Researcher: Which surface of the target does the binder cover?

Modeller: It covers one face of a helix, along with neighbouring strands and loops, on an OmpA family protein from Weeksellaceae. The binder is a nanobody that reaches this surface with all three CDR loops and some framework residues. All structures and outcomes here come from computational prediction, so real binding may differ.

Researcher: Here are the sequences, each numbered sequentially, without an antibody numbering scheme.

Target: IKGMNSAKQYLVIGATDTRGSASYNKKLSQRRADAVVKYLVNKGVSTSMLVAEGRGKNDLKYPECDPATKCPEWKNEANRRVYFSEK

Starting nanobody: EVQLVESGGGLVQPGGSLRLSCAASGSISNFIWMAWYRQAPGKGRELVAGIFSGSLPVYADSVKGRFTISRDNAKNTLYLQMNSLRPEDTAVYYCAFIEFGGEFGRPTTYWGQGTLVTVSS

Predicted starting complex, target first:
């Protein structure tokens, strides 16, 4: 692969709210993180720089939203995210 | 909708320097990826340098040590300082910004119009 060459890796982290099973959300969040990686790779970012990780419903921004019915939709929406972290 | 306008290209001798600017029509603070690409005549567009949101810059091997990418959020501008220029750096340079909207929202890439850099003796 030509272009970018960096020793650093970045996690692309998918997270969900608490609706649905843990297994379903793990798979869903992984697929969404993988899609973001694919998009960036198509723009020239090296695959070696990016590691996709679906965390399902185990990475809540608002932990009080378990179950999701405890919270207004804007908090559940904030829990449904894909974000970047330096590894 | 964000508009991007590149400037700063031109003709320069090998070993010279140029500073490219990419002015955005709106805030750049929320873009996940802000980068410079280049396209030489008859060739595909390739990544030169990029910034992940809040992270250290990354560079193509061919420009590492010679080019520096930076941003000024107050001026909504991305920069590329190009030093020790070589003829193989000749290309149209484009800035591009990527955002992801909403719940795992669709990515959108905004491109500028390009600015020509010619490195020739």
């Amino acid at each position: 692969i030509k272009g970018m060459n960096s020793a650093k890796q970045y996690l692309v982290i998918g997270a969900t709210d608490t609706r649905g099973s843990a297994s379903y959300n793990k798979k869903l969040s992984q697929r969404r993180a993988d899609a973001v990686v694919k998009y960036l790779v198509n723009k020239g970012v090296s695959t070696s720089m990016l590691v996709a990780e679906g965390r399902g419903k185990n990475d809540l921004k608002y932990p009080e939203c378990d179950p999701a019915t405890k919270c207004p939709e804007w908090k559940n929406e904030a829990n449904r995210r894909v974000y970047f972290s330096e590894k | 909708e964000v508009q991007l306008v590149e400037s700063g290209g031109g003709l320069v001798q090998p070993g010279g320097s140029l500073r490219l600017s990419c002015a955005a029509s709106g805030s750049i603070s929320n873009f996940i990826w802000m980068a410079w690409y280049r396209q030489a005549p008859g060739k595909g567009r390739e990544l030169v340098a990029g910034i992940f949101s809040g992270s250290l810059p990354v560079y193509a091997d061919s420009v590492k040590g010679r080019f520096t990418i930076s941003r000024d959020n107050a001026k909504n501008t991305l920069y590329l300082q190009m030093n020790s220029l070589r003829p193989e750096d000749t290309a149209v340079y484009y800035c591009a910004f990527i955002e992801f909207g909403g719940e795992f929202g669709r990515p959108t890439t905004y491109w500028g119009q390009g600015t020509l850099v010619t490195v020739s003796s």

What does W33I in CDR1 do?

Modeller: It brings a large predicted loss. The binder's Trp33 rests against the target's Leu40 and Val45, whereas the isoleucine candidate has no reliably predicted binding position. A small branched side chain probably cannot cover that hydrophobic patch as the broad indole does. The starting design remains the running best.

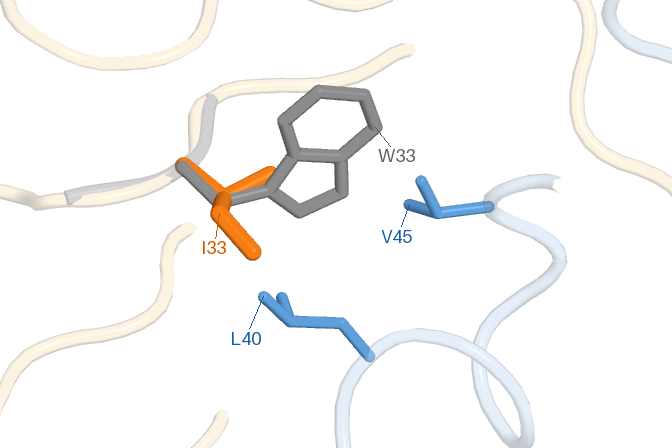
W33I, laid onto the earlier pose beside target Leu40 and Val45, with the old side chain gray, the new one orange and target residues blue. Only one of the repeated predictions is pictured each time, with dashes for its possible hydrogen bonds; the text follows the consensus of the predictions, so the two can differ.

Researcher: What about F104M in CDR3?

Modeller: That is predicted to be neutral. The binder's Phe104 lies against the target's Arg32 and Arg80, while methionine reaches only Arg32. The ring and its second contact seem dispensable, but with nothing gained, the edit is dropped.

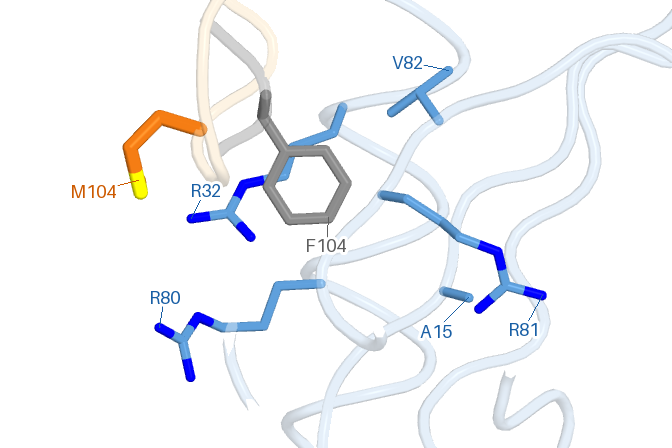
F104M near target Arg32, Arg80, Arg81 and Val82.

Researcher: How does V58I in CDR2 fare together with E103V in CDR3?

Modeller: The pair comes out level in the prediction. The binder's Val58 touches target Met4 and Met49, and isoleucine retains just Met49. The binder's Glu103 sits close to target Glu77, a like charge, and valine removes that pairing and leans on Arg80 instead. The effects may cancel, or both may be small. Neither edit is kept.

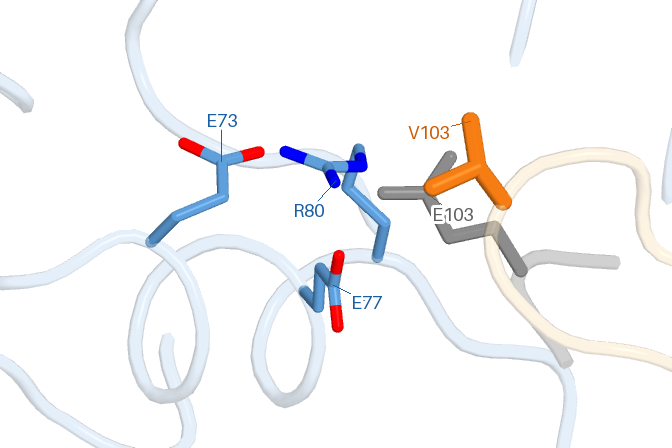
E103V near target Glu73, Glu77 and Arg80.

Researcher: And V58L with E103A?

Modeller: Predicted binding is about the same as for the running best. Leucine also holds target Met49 and gives up Met4. Alanine removes the charge near target Glu77 and makes a backbone hydrogen bond to Arg32. In neither pairing is taking away that charge enough for a gain, and the starting design stands.

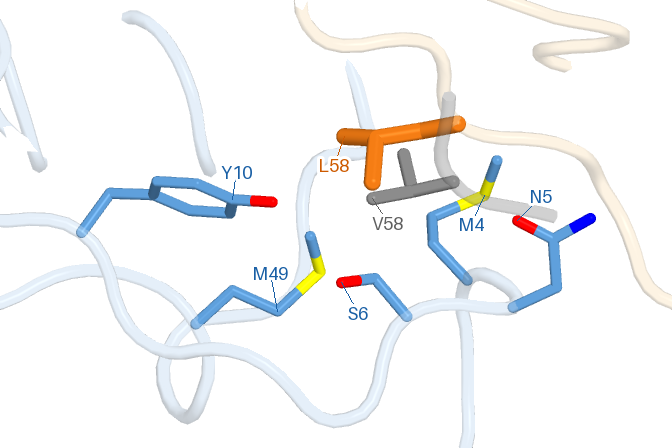
V58L near target Met4, Tyr10 and Met49.

Researcher: What happens with F52M in CDR2?

Modeller: The modelled interface holds steady. The binder's Phe52 nestles among target Tyr10, Met49, Leu50 and Phe84, while methionine contacts Tyr10 and Val45. The binder's Ser55 and Thr109 gain backbone hydrogen bonds to target Tyr10 and Tyr39 respectively, which may offset the reduced packing. Phenylalanine stays.

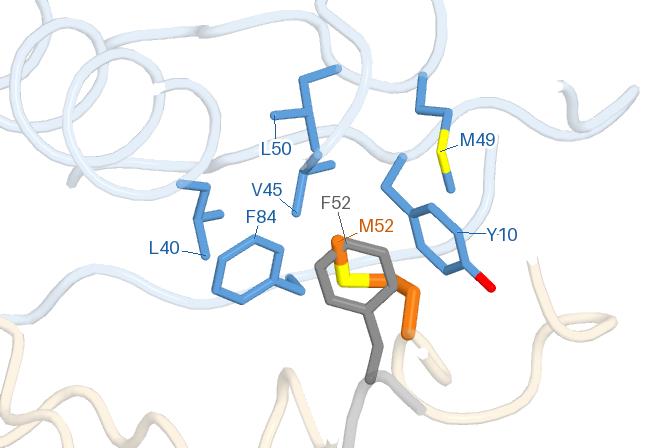
F52M among target Tyr10, Leu40, Val45, Met49, Leu50 and Phe84.

Researcher: What does E103D do on its own?

Modeller: It gives a predicted gain and becomes the running best. Aspartate, one carbon shorter, leaves the target's Glu77 and only grazes Arg32, while the binder's Phe52 picks up target Leu40. Relief of repulsion is an incomplete explanation, since the valine and alanine candidates remove it too. A short acid may suit the nearby arginines, though no salt bridge appears in this candidate.

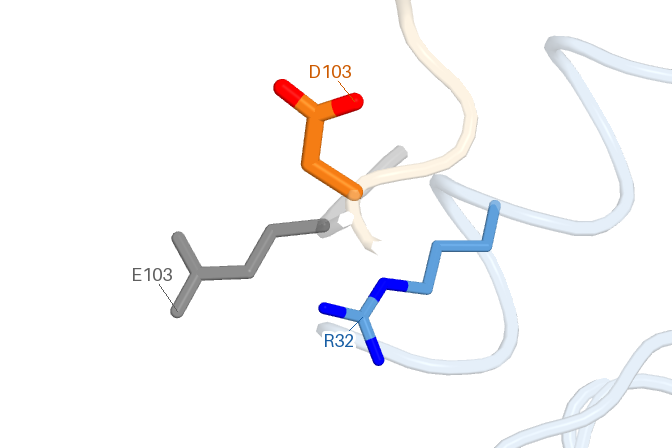
E103D beside target Arg32, with the old binder laid onto the new pose.

Researcher: How about P107Y with T108S, both in CDR3?

Modeller: Together they make no appreciable difference to the prediction. The binder's Pro107 contacts target Tyr39, and tyrosine extends that to Val36. Position 108 just brushes Tyr39 as either threonine or serine. The wider coverage yields no net benefit in this pair, so both edits are left behind.

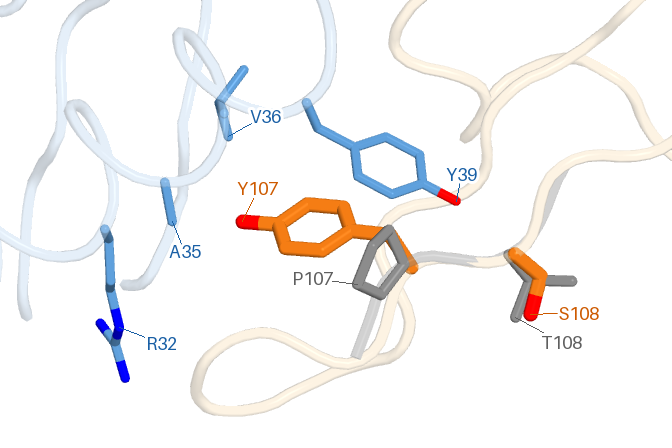
P107Y and T108S near target Arg32, Ala35, Val36 and Tyr39.

Researcher: And S53I in CDR2?

Modeller: Predicted binding is weaker. The binder's Ser53 has only a glancing contact with target Phe84, and isoleucine presses against that ring. Added hydrophobic contact would ordinarily help, so the contacts do not explain the result. The branched side chain might crowd the loop. Serine stays.

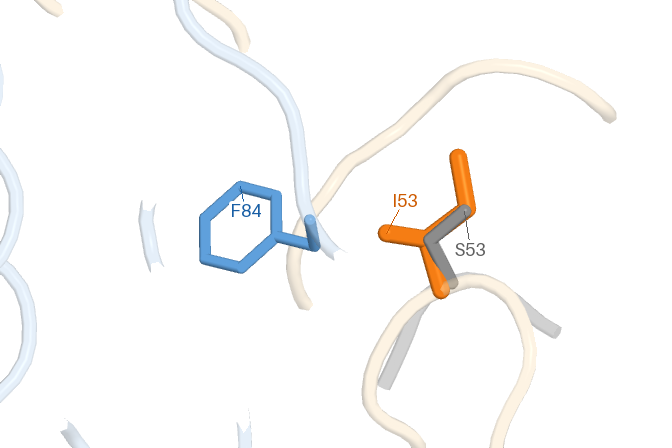
S53I beside target Phe84, with the old binder laid onto the new pose.

Researcher: What comes of G54N in CDR2 with G102V in CDR3?

Modeller: The modelled interface improves, and both edits enter the running best. The binder's Gly54 has no stable contact, whereas asparagine lies against target Phe84 and hydrogen bonds to its backbone, a natural role for an amide beside a strand. Gly102 only skims target Arg32, while valine meets Glu77.

Elsewhere, the binder's Asp103 gains a salt bridge and a backbone hydrogen bond with target Arg32, and the binder's Leu56 reaches target Glu86. Some packing on target Met4 and Val45 is lost. Because the edits arrive together, neither can take the credit alone.

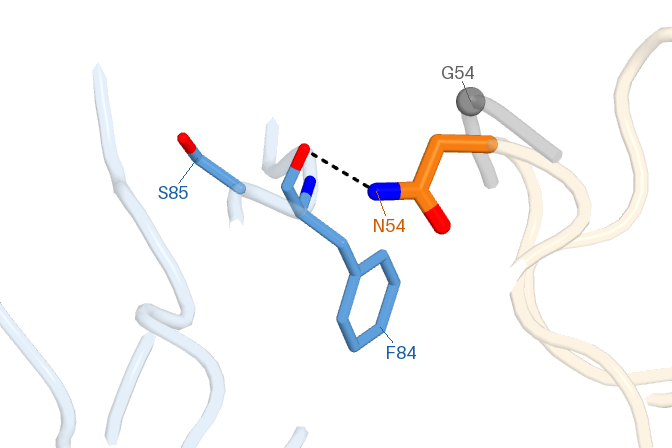
G54N beside target Phe84 and Ser85.

Researcher: What does V58F do?

Modeller: It comes out behind in the prediction and is dropped. Phenylalanine contacts target Met49 just as valine does, and the binder even gains contacts through Leu47 and the backbone of Pro57, so contacts alone do not account for the loss. Since isoleucine and leucine are tolerated in their paired candidates, the rigid ring may simply be too bulky.

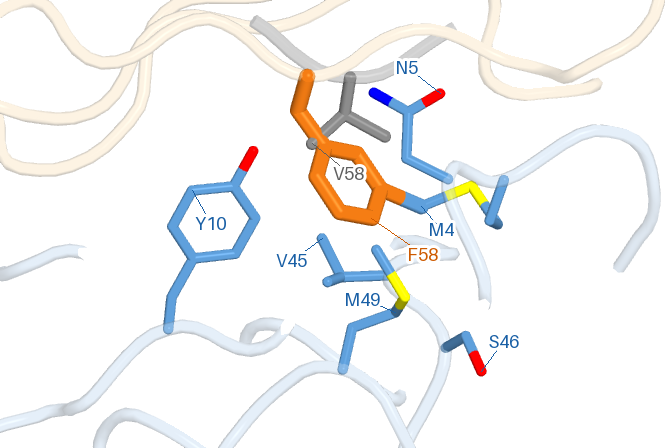
V58F near target Met4, Tyr10, Val45 and Met49.

Researcher: And P107F?

Modeller: This edit is predicted to be beneficial, and it joins the running best. Where proline touches only the target's Tyr39, phenylalanine spans Ala35, Val36 and Tyr39 along the helix. The binder's Ile32, Val58 and Phe100 also gain target Val36, Tyr10 and Val82 respectively, although Phe100 leaves Tyr39 and Asp103 loses its bonds to Arg32.

A nonpolar ring plausibly suits this hydrophobic stretch of helix. Tyrosine's lack of benefit could reflect its hydroxyl, but that candidate also carries T108S and has a different background.

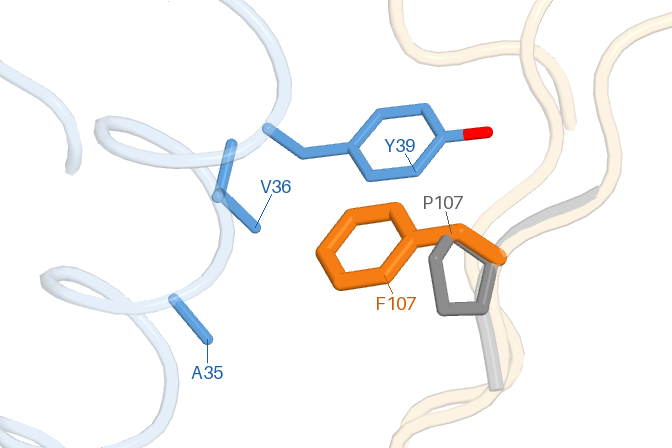
P107F against target Ala35, Val36 and Tyr39.

Researcher: What is the outcome of G105D with T109D, both in CDR3?

Modeller: The modelled interface deteriorates sharply, and neither edit is kept. The binder's position 105 makes no lasting target contact as glycine or aspartate. Thr109 hydrogen bonds to target Tyr39 and touches Lys43, and aspartate trades this for a salt bridge with Lys43.

The loop's contacts also shift: the binder's Val102, which holds target Arg32 in the running best, lets go as Asp103 and Phe104 engage it. Losing a flexible glycine might reshape CDR3, but this pair cannot separate the causes.

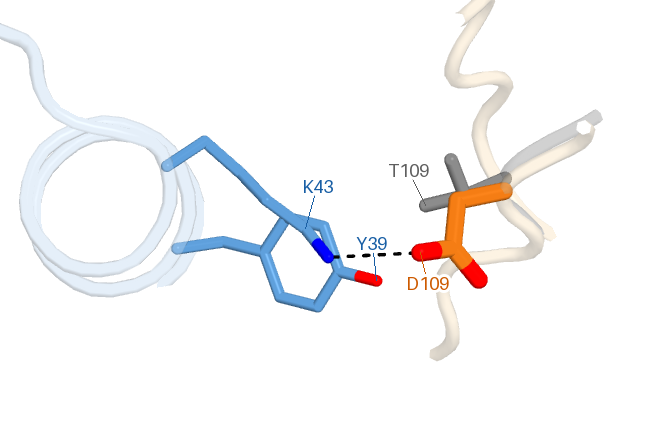
T109D beside target Tyr39 and Lys43.

Researcher: What if T109D is paired with I32L in CDR1?

Modeller: That combination is predicted to be neutral, so the running best is unchanged. The binder's Leu32 covers target Val36 and Phe84 as isoleucine does. Asp109 forms the salt bridge with target Lys43 while retaining a hydrogen bond to Tyr39. Aspartate can evidently be accommodated here, which points to G105D as the likelier source of the previous loss, without proving it.

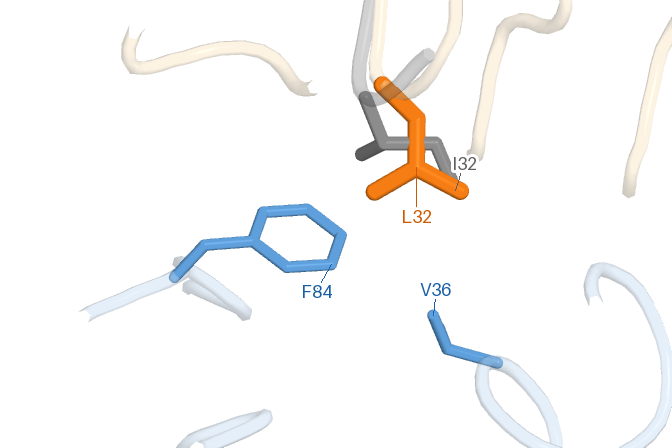
I32L beside target Val36 and Phe84.

Researcher: How do Y59W in CDR2 and F107M fare?

Modeller: They produce a predicted loss and are discarded. The binder's Tyr59 skims target Met4, and tryptophan only adds a faint touch on Gly3. Methionine reaches the same three helix residues as Phe107, but the binder's Ile32 slips off target Val36. A flexible chain may support that cluster less well than a ring, though the tryptophan could equally be responsible.

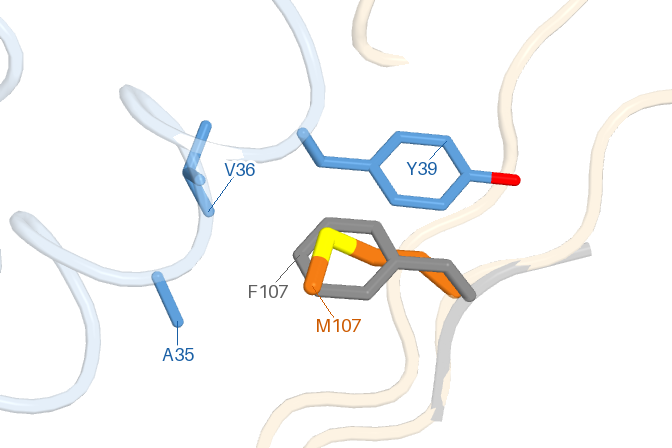
F107M against target Ala35, Val36 and Tyr39.

Researcher: What about W33R with D103E?

Modeller: Predicted binding is much weaker, and the running best stands. Arginine keeps tryptophan's contact with target Leu40 but loses Val45. The binder's Tyr37 and Ile98 stop packing against target Lys43, and its Ile32 leaves Phe84. Position 103 forms a salt bridge with target Arg80 as either aspartate or glutamate.

A positive charge on a hydrophobic patch near a lysine is the likelier culprit, consistent with the sensitivity W33I shows. Still, D103E reverses an earlier gain and may contribute.

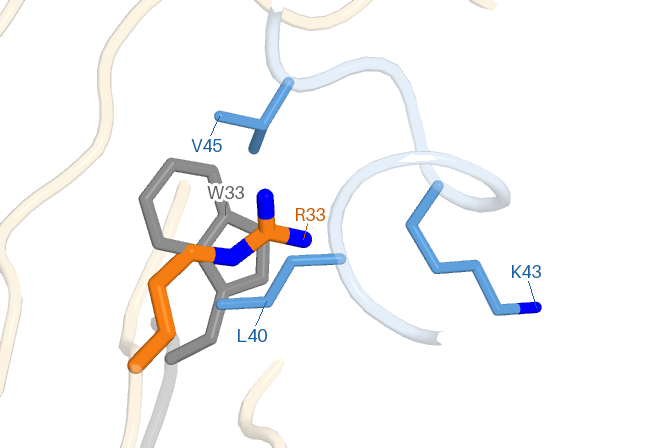
W33R near target Leu40, Lys43 and Val45.

Researcher: And P57T in CDR2?

Modeller: It comes out neither ahead nor behind in the prediction. The binder's Pro57 is only marginally in contact with target Tyr10, and threonine makes a backbone hydrogen bond to it. Meanwhile the binder's Val58 loses Tyr10 and its Ile32 loses Val36, perhaps cancelling any benefit. Proline stays.

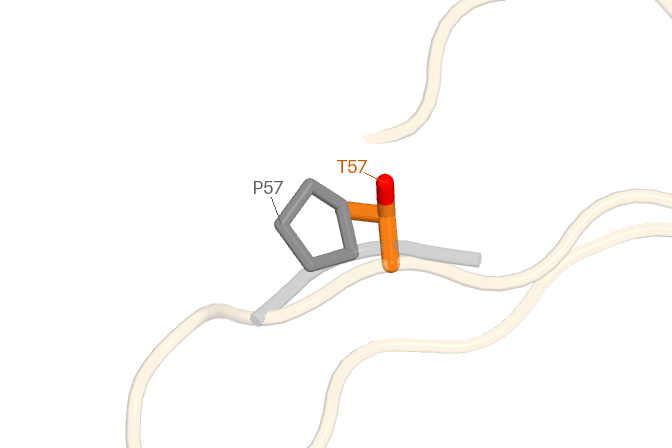
P57T, with no target residue close enough to be drawn.

Researcher: Which design is best overall?

Modeller: The one carrying G54N, G102V, E103D and P107F. It shows a large predicted gain over the start, and its interface is modelled with confidence.

Final nanobody: EVQLVESGGGLVQPGGSLRLSCAASGSISNFIWMAWYRQAPGKGRELVAGIFSNSLPVYADSVKGRFTISRDNAKNTLYLQMNSLRPEDTAVYYCAFIEFGVDFGRFTTYWGQGTLVTVSS

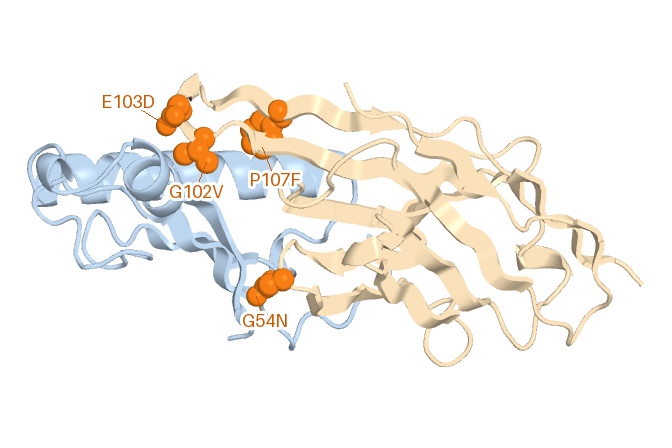
The final complex, with the target pale blue, the binder pale orange and the side chains that differ from the start as orange spheres.

Researcher: So what does this target want from a binder?

Modeller: The predictions favor broad hydrophobic coverage of the helix and its neighbouring strands. The binder's Trp33 belongs over target Leu40 and Val45, and Phe107 along Ala35, Val36 and Tyr39. Binder positions 32 and 58 suit aliphatic side chains, while 52 accepts phenylalanine or methionine.

Around that core, they favor a short acid at binder position 103, near the target's arginines, and the pairing of Asn54 at target Phe84 with Val102 at target Arg32. The binder's Tyr37 and Thr109 add hydrogen bonds to the backbone of target Lys43 and to Tyr39 respectively.

They disfavor replacing Trp33 with isoleucine or, probably, arginine, as well as isoleucine at binder position 53, phenylalanine at 58 and, less certainly, aspartate in place of Gly105. An extra contact or salt bridge does not by itself ensure stronger predicted binding.